# Design review: a nanobody against a Haladaptatus DUF7344 domain-containing protein

Target, the DUF7344 domain-containing protein from Haladaptatus: MVGEAMTNSETPTETGISTAAPSTRDLSNVFDALQRPERRTVLSFLHECDADTIELDELGAHVSSRLTGTDETLVRSMLHHHHLPKLADYGFIDYDRTTLVIRPCADVDELLPLFVE

Starting nanobody (VHH): QVQLQESGGGLVQPGSSLRLSCAASGFTFGDHDMHWVRQAPGKGPEWVSIISAGGDEANYATSVKGRFSISRDNPSKTLYLQMNSLRPEDSAVYYCARLDDERFDPKNMDGFDYRGQGTQVTVSS

Predicted complex (target, then binder):
């Protein structure tokens, strides 16, 4: 009886979830992600919207409205080519460059109250 | 050592065309998105255009869209800006740049790594 409880075979593919990357997320990556106001504004907006997905044009309009004096086309271009890929590499979001859709990762809500302005 | 050298500027009349070049060395050119940025006297830098590392995507500032065309030739490590229908407000020093987000510098608020002398474009009647 107790021996069967030691089997550990609930699901064969839990390794991606069991990674401690979000809970042991490199503080250097978190600080780098939060270094730019554009990236802080992105993460704050994703937290506020609580939506499954956001499109680049909507995100770009929001970021531009918060960063007064900044060209909206530059903001959109830098989000697409630089900021969103960087946030995706660090595991804060998924960004599909083909559909231009952003999906926040589940653990980002746990971090935002600690690191946003 | 990363080097960028801009050329092709000049004094022209409104409505003229110019083609700017930027020769790159000291880094893997084809791995980097490239930008054009311009600076008029007494003003801050103004972003002009971006082209992706592979050359398949480009975007432009609203002020130049439809008149300027960015391109690159990765084998020759050269970035280009074709400027058509030039206006007096296009007068500036033009720089090519790549993004250097790892080095935050308040003087370089857009994060661009300016390595060249720039090339002067002057549009006057």
């Amino acid at each position: 009886m107790v021996g069967e409880a030691m089997t550990n075979s609930e699901t064969p593919t839990e390794t991606g979830i069991s990674t401690a990357a979000p809970s042991t997320r490199d503080l250097s990556n978190v600080f780098d992600a939060l270094q730019r106001p554009e990236r802080r504004t992105v993460l704050s907006f994703l937290h506020e919207c609580d939506a499954d997905t956001i499109e680049l044009d909507e995100l770009g309009a929001h970021v531009s409205s918060r960063l007064t004096g900044t060209d909206e086309t530059l903001v959109r271009s830098m989000l697409h080519h630089h900021h969103l890929p960087k946030l995706a590499d660090y595991g804060f979001i998924d960004y599909d460059r083909t559909t231009l859709v952003i999906r926040p990762c589940a653990d980002v809500d746990e971090l935002l109250p600690l690191f946003v302005e | 050592q990363v080097q960028l050298q801009e050329s092709g500027g000049g004094l022209v009349q409104p409505g003229s065309s110019l083609r700017l070049s930027c020769a790159a060395s000291g880094f893997t050119f084809g791995d980097h998105d490239m930008h054009w940025v311009r600076q008029a006297p007494g003003k801050g830098p103004e972003w002009v255009s971006i082209i992706s590392a592979g050359g398949d995507e480009a975007n432009y500032a609203t002020s130049v869209k439809g008149r300027f065309s960015i391109s690159r030739d990765n084998p020759s490590k050269t970035l280009y800006l074709q400027m058509n229908s030039l206006r007096p407000e296009d007068s500036a020093v033009y720089y090519c740049a790549r993004l250097d987000d790892e080095r935050f510098d308040p003087k370089n608020m857009d994060g661009f790594d300016y390595r060249g002398q720039g090339t002067q474009v002057t549009v006057s009647s």

The site was a mostly helical patch of the target, combining Asp32 and Arg36 to Arg39 with much of the stretch from Leu67 to Lys86, plus Arg97 in a loop. All structures and outcomes here were computed, so the rankings reflect predictions and not measured affinities. Numbering is sequential along each chain and follows no antibody scheme.

In the starting binder, His35 of CDR1 lay against target Met78, while framework Trp47 covered target Thr73, Leu74 and Ser77. CDR2 met target His80, His81 and Arg97, and CDR3 reached target Arg36, Arg39, Met78 and His82. Every swap below was made in the binder, on the best design so far.

## Round 1: Ile50→Arg

The binder bearing Ile50→Arg was predicted to engage the target less tightly than the starting design. In CDR2, Ile50 had rested against target His81. The arginine variant could not be placed reliably, so a poor fit for its long, charged side chain is only an inference.

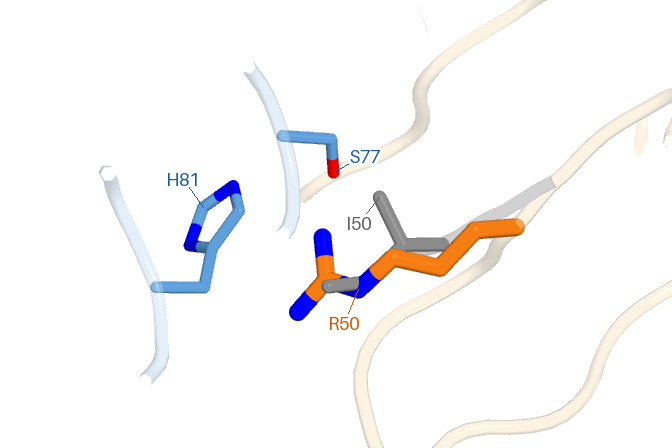
Ile50→Arg, with the old side chain in gray, the new one in orange, and target Ser77 and His81 in blue. Here and below, any dashes link polar atoms that lie close in one sampled model; some don't hold up in repeat predictions, and the text doesn't count them.

## Round 2: Ile50→Met

Following Ile50→Met, the binder was expected to bind less tightly. Methionine kept the position hydrophobic, but no dependable pose emerged. Together with the arginine result, this suggested that the surface at target His81 suited isoleucine's compact, branched shape.

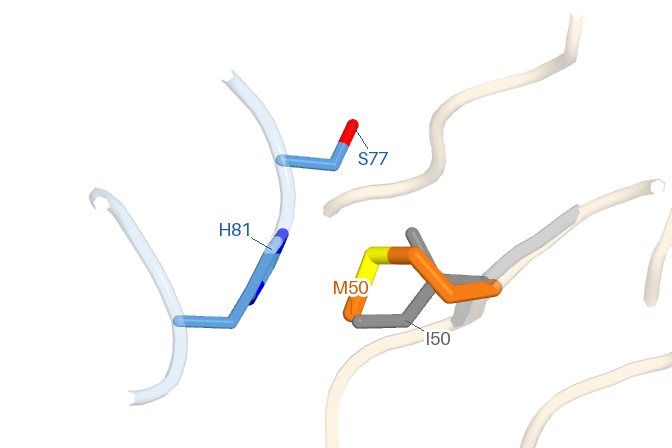
Ile50→Met, laid onto the earlier pose, with target Ser77 and His81.

## Round 3: Ser52→Lys

With Ser52→Lys installed, the nanobody was modelled as a far inferior binder. Ser52 in CDR2 had only grazed target His81. Lysine may have been too large there, or repelled by target Arg97, but the variant's placement was too uncertain to tell.

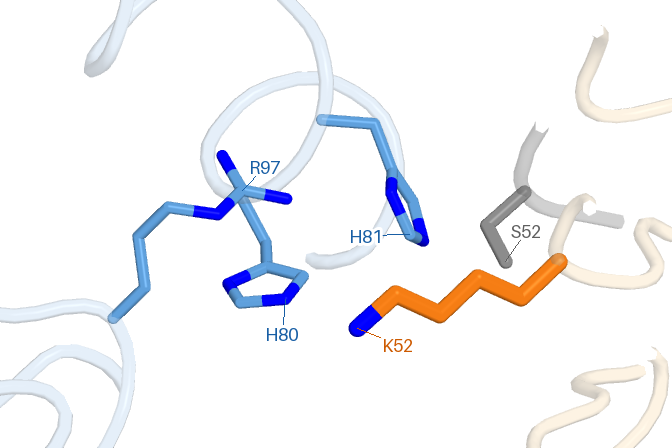
Ser52→Lys with target His80, His81 and Arg97.

## Round 4: Asn59→Tyr and Phe104→Asp

When Asn59→Tyr and Phe104→Asp were applied, predicted binding weakened sharply. Asn59 in CDR2 had lightly brushed target Ser77 and His81, as Phe104 in CDR3 had target Arg36. One swap added bulk and the other traded a ring for a charge, but without a trustworthy pose or separate tests, neither could be blamed. The starting design remained the best so far.

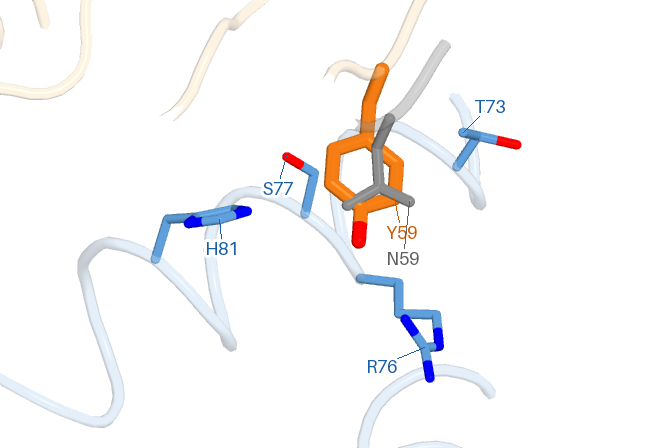
Asn59→Tyr with target Thr73, Arg76, Ser77 and His81.

## Round 5: Phe104→Tyr

Versus the starting design, the Phe104→Tyr variant was predicted to bind better. Where phenylalanine had scarcely reached target Arg36, tyrosine lay against both Arg36 and Met78 and made a backbone hydrogen bond to Arg36. A backbone bond does not need the added hydroxyl, so the benefit may have come from a better-seated ring on this partly polar surface. Tyr104 was carried forward.

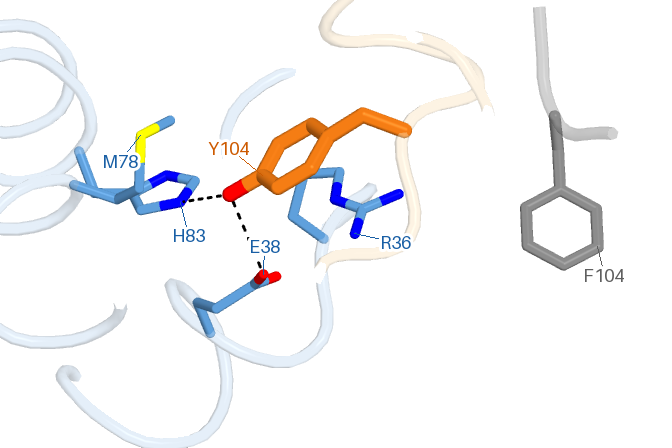
Phe104→Tyr with target Arg36, Glu38, Met78 and His83.

## Round 6: Leu99→Met, Asp101→Tyr and Pro106→Tyr

The binder bearing Leu99→Met, Asp101→Tyr and Pro106→Tyr, all in CDR3, was computed to engage the target more tightly than the best design so far. Leu99 had touched target Met78 and His82, whereas Met99 touched Leu74 and Met78. Asp101 had formed a salt bridge with target Arg39 and a hydrogen bond to His82, but sat near the like charge of target Asp32. Tyr101 gave up those interactions and lay against target Met78 and His82.

Pro106 had contacted only target Thr70. Tyr106 also reached target Glu38, Leu67 and Met78, hydrogen-bonding to Glu38. The pose shifted, bringing binder Trp47 onto target Asp71 and costing binder Asn59 a hydrogen bond to target His81. Fuller burial of the hydrophobic Met78 plausibly helped, although this round could not divide the credit. All three swaps were kept.

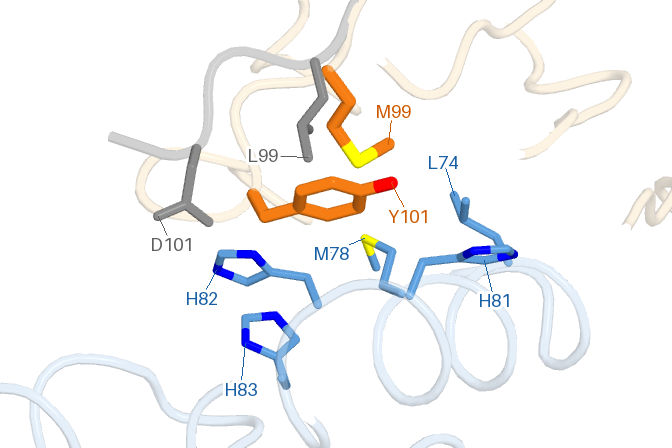
Asp101→Tyr and Leu99→Met with target Leu74, Met78 and His81 to His83.

## Round 7: Met99→Leu, Tyr101→His and Tyr106→Leu

Following Met99→Leu, Tyr101→His and Tyr106→Leu, the binder was expected to bind much less tightly. It took a different pose in which all three positions left target Met78. Leu99 met target Thr73, Leu74 and Ser77, His101 hydrogen-bonded to target Asp71, and Leu106 moved to target Leu56 and His80. Losing both tyrosines may have unseated CDR3, and the new contacts did not compensate.

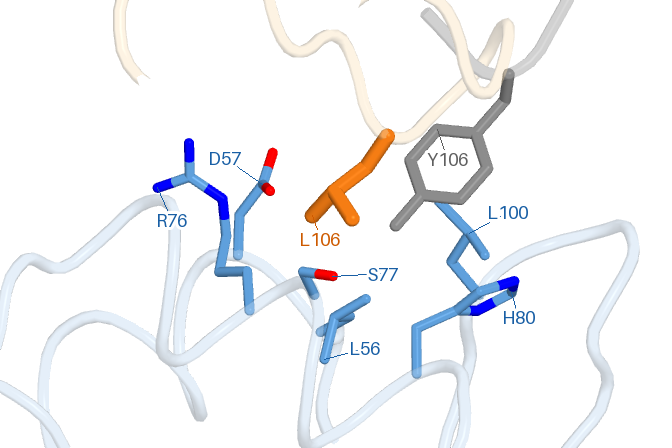
Tyr106→Leu with target Leu56, Arg76, Ser77 and His80.

## Round 8: Ile50→Asn, Tyr101→Phe and Tyr106→Arg

With Ile50→Asn, Tyr101→Phe and Tyr106→Arg installed, the nanobody was predicted to be a much poorer binder. Polar Asn50 lost most of isoleucine's contact with target Ser77 and His81, while Phe101 stayed on target Met78 and His82. Arg106 hydrogen-bonded to the backbone of target Thr68 but lost Met78 and Glu38, despite the latter's opposite charge. The pose also shifted. Lost packing at binder positions 50 and 106 was a plausible cause, though the missing hydroxyl at 101 could have contributed.

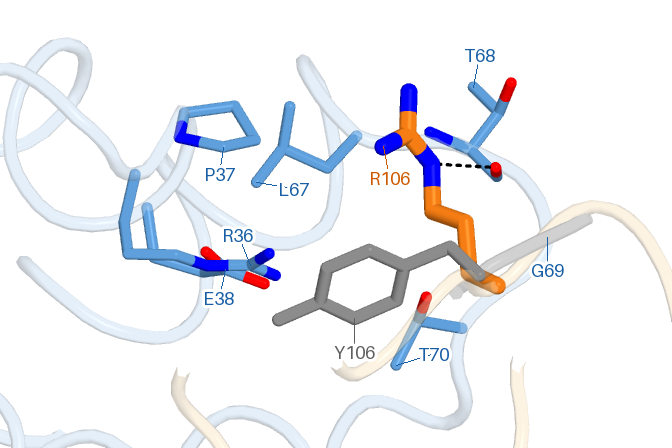
Tyr106→Arg with target Glu38, Leu67, Thr68 and Thr70.

## Round 9: Tyr101→Leu and Glu102→Gln

When Tyr101→Leu and Glu102→Gln were applied, modelled binding weakened greatly. Glu102 in CDR3 had formed salt bridges with target Arg39 and Lys86 and hydrogen bonds with target His82 and Arg36. In the variant's different pose, neutral Gln102 held no lasting contact, and Leu101 lay on target Leu74. The charge may have anchored the loop, but its effect could not be separated from the loss of the ring.

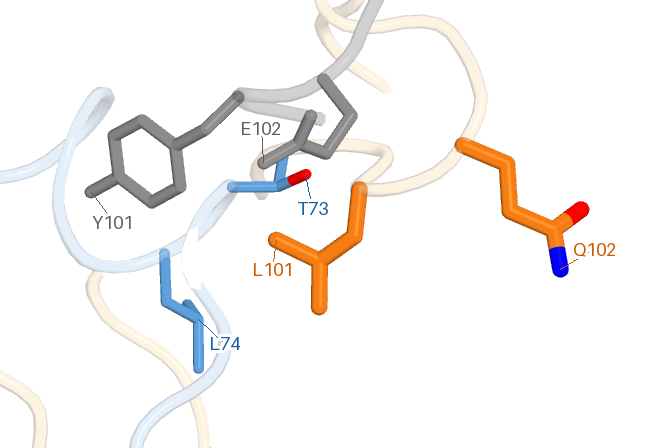
Tyr101→Leu and Glu102→Gln with target Thr73 and Leu74.

## Round 10: Glu57→Tyr, Asn59→Ser and Tyr101→Glu

Versus the best design so far, the variant with Glu57→Tyr, Asn59→Ser and Tyr101→Glu was predicted to bind worse. In CDR2, Tyr57 lost the glutamate's contacts with target His80, His81 and Arg97, and the shorter Ser59 hardly reached target Thr73. Glu101 still touched target Met78 and His82, although a carboxylate probably suited the methionine less well than a ring did. Any of the three could have contributed.

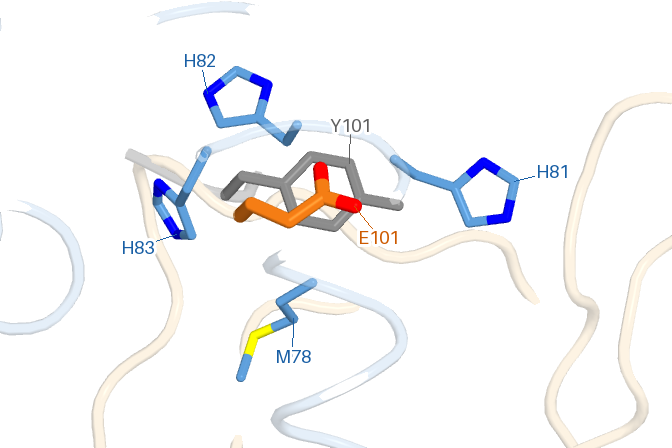
Tyr101→Glu with target Met78 and His81 to His83.

## Round 11: Glu102→Met and Tyr106→Asp

The binder bearing Glu102→Met and Tyr106→Asp was computed to engage the target far less tightly. It adopted another pose, with Met102 against target Leu67 and Asp106 lacking a consistent partner. Methionine could not replace the salt bridges to target Arg39 and Lys86, and in the old pose aspartate would have faced the like charge of target Glu38. Either change might have displaced the loop.

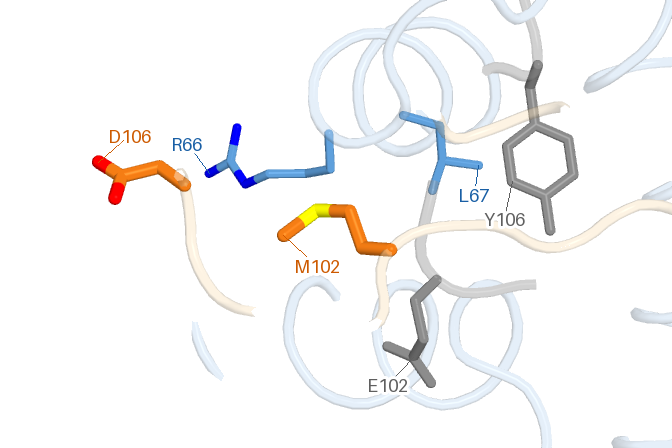
Glu102→Met and Tyr106→Asp with target Arg66 and Leu67.

## Round 12: Glu57→Thr

Following Glu57→Thr, the binder was expected to bind about as tightly as the best design so far. Threonine kept contact with target His81 but lost the hydrogen bond to target His80 and the salt bridge with Arg97. Those bonds apparently added little net benefit, as can happen when water competes for polar groups. Glu57 was retained.

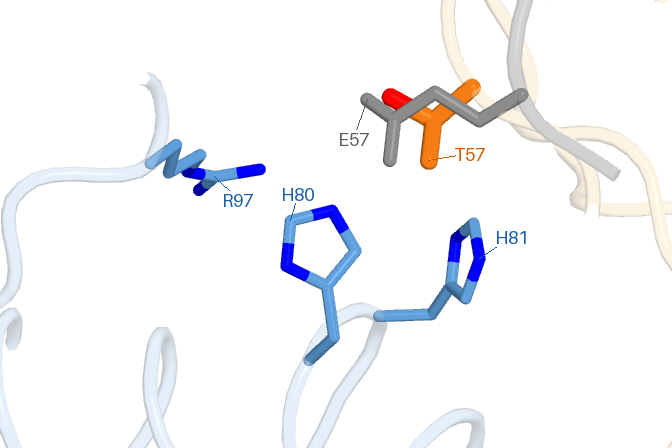
Glu57→Thr with target His80, His81 and Arg97.

## Round 13: Ile50→Thr, Tyr101→Gln and Tyr104→Ala

With Ile50→Thr, Tyr101→Gln and Tyr104→Ala installed, the nanobody was modelled as a far inferior binder. The swaps shrank the side chain facing target Ser77 and His81 and removed two rings that had rested on target Met78. Reduced hydrophobic surface was a reasonable explanation, but there was no reliable pose to support it.

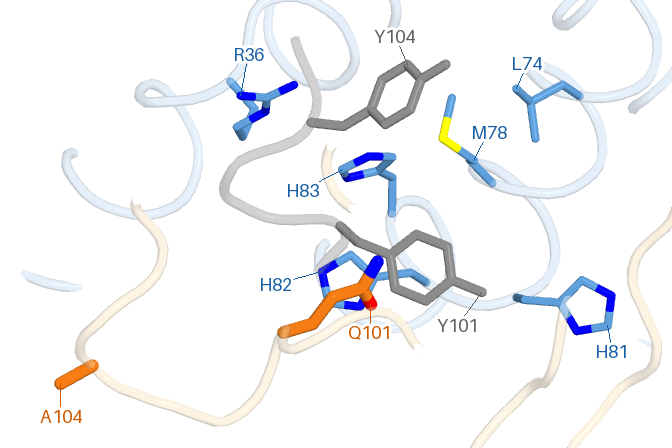
Tyr101→Gln and Tyr104→Ala, laid onto the earlier pose, with target Arg36, Leu74, Met78 and His82.

## Round 14: Glu57→His and Tyr104→Ala

When Glu57→His and Tyr104→Ala were applied, predicted binding weakened. His57 only skimmed target His80, His81 and Arg97. Ala104 preserved the backbone hydrogen bond to target Arg36 but no longer reached Met78. Since position 57 had tolerated threonine, the missing ring was the likelier cause, though histidine may have carried its own cost.

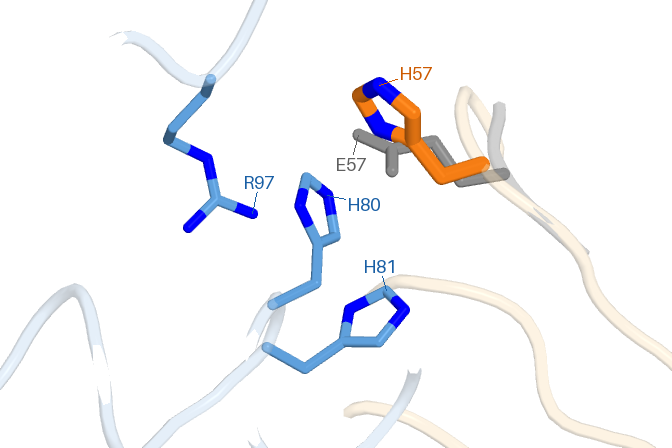
Glu57→His with target His80, His81 and Arg97.

## Round 15: Tyr101→Leu

Versus the best design so far, the Tyr101→Leu variant was predicted to bind far worse. Leucine touched the same target residues, Met78 and His82, so the contacts alone did not explain the drop. This single swap did isolate the value of Tyr101, whose broad, flat ring and hydroxyl may have fitted the methionine and histidine better. It also meant that leucine alone could have accounted for round 9.

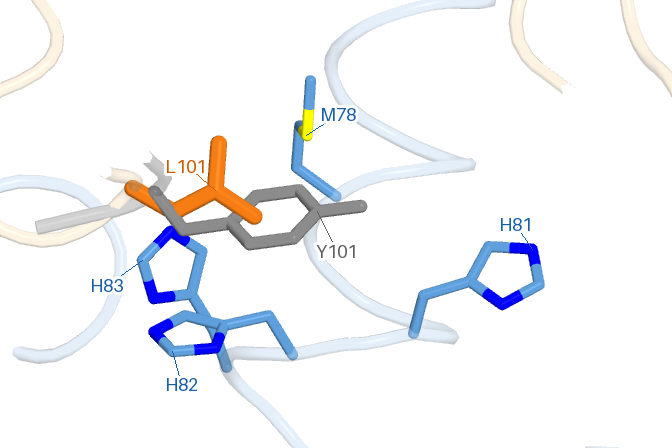
Tyr101→Leu with target Met78 and His81 to His83.

## Round 16: Tyr101→His, Asp110→His and Gly111→Glu

The binder bearing Tyr101→His, Asp110→His and Gly111→Glu was computed to engage the target much less tightly. His101 stayed on target Met78 and His82 and even added a hydrogen bond to His82. CDR3 positions 110 and 111 had no persistent target contact before or after, while binder Tyr106 exchanged target Leu67 for Leu74 and Val75. The contacts gave no clear cause, leaving the smaller ring or a loop reshaped by losing glycine as possibilities.

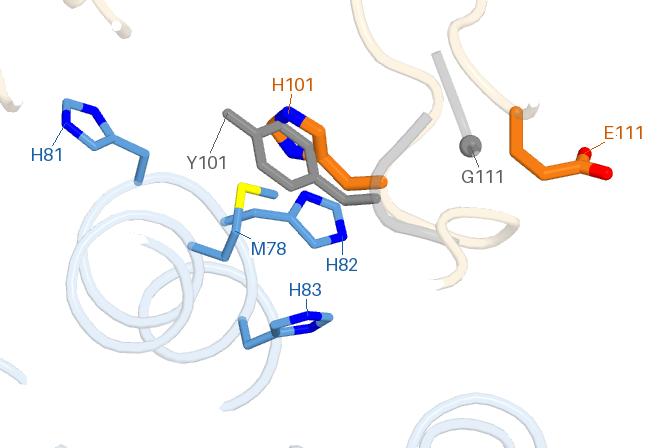
Tyr101→His and Gly111→Glu with target Met78 and His81 to His83.

## Round 17: Arg103→Lys and Met109→Gly

Following Arg103→Lys and Met109→Gly in CDR3, the binder was expected to bind more tightly than the design held since round 6. Lys103, like the arginine, only brushed target Arg36. Met109 had no stable partner, and Gly109 just grazed target Gly69 and Thr70. The clearer change was at binder Tyr104, which gained packing and a hydrogen bond with target Thr70. The pair may have let the loop settle closer, though neither swap was tested alone. Both were kept.

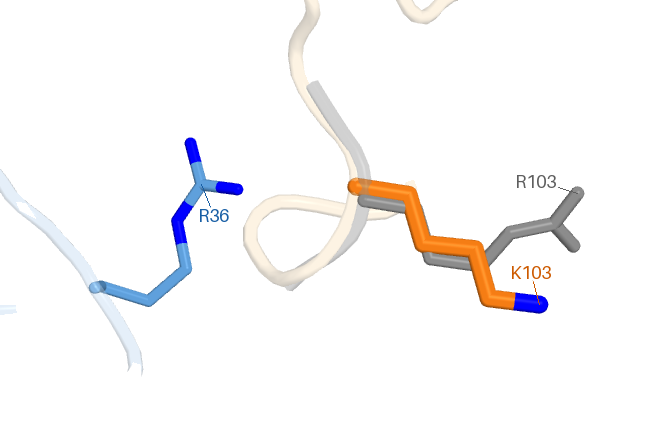
Arg103→Lys with target Arg36.

## The final design

The best design overall came from round 17: QVQLQESGGGLVQPGSSLRLSCAASGFTFGDHDMHWVRQAPGKGPEWVSIISAGGDEANYATSVKGRFSISRDNPSKTLYLQMNSLRPEDSAVYYCARMDYEKYDYKNGDGFDYRGQGTQVTVSS

It carried Leu99→Met, Asp101→Tyr, Arg103→Lys, Phe104→Tyr, Pro106→Tyr and Met109→Gly. It was predicted to bind far better than the start, and its interface was modelled with confidence.

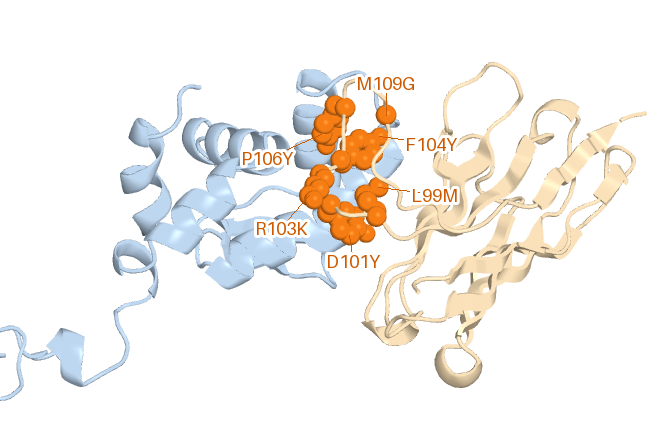
The final complex, with the target in pale blue, the binder in pale orange and the side chains that differ from the start as orange spheres.

## What this target wants from a binder

The predictions favored a CDR3 that surrounded target Met78 with a flexible hydrophobic side chain, Met99, and three aromatic ones, Tyr101, Tyr104 and Tyr106. Single swaps supported tyrosine over leucine at 101 and over phenylalanine at 104. Tyr104 and Tyr106 also supplied hydrogen bonds to target Thr70 and Glu38, respectively, while acidic Glu102 paired with target Arg39 and Lys86. The evidence for binder positions 99, 102 and 106 came only from combined swaps, as did that for Lys103 and Gly109.

Outside CDR3, binder Trp47 covered target Asp71, Thr73 and Leu74. The predictions favored branched, hydrophobic Ile50 against target Ser77 and His81 and small Ser52 over lysine, while position 57 accepted either glutamate or threonine. They disfavored long side chains at binder position 50, combinations that removed the charge at 102, and designs that traded the tyrosines around target Met78 for smaller, aliphatic or charged residues.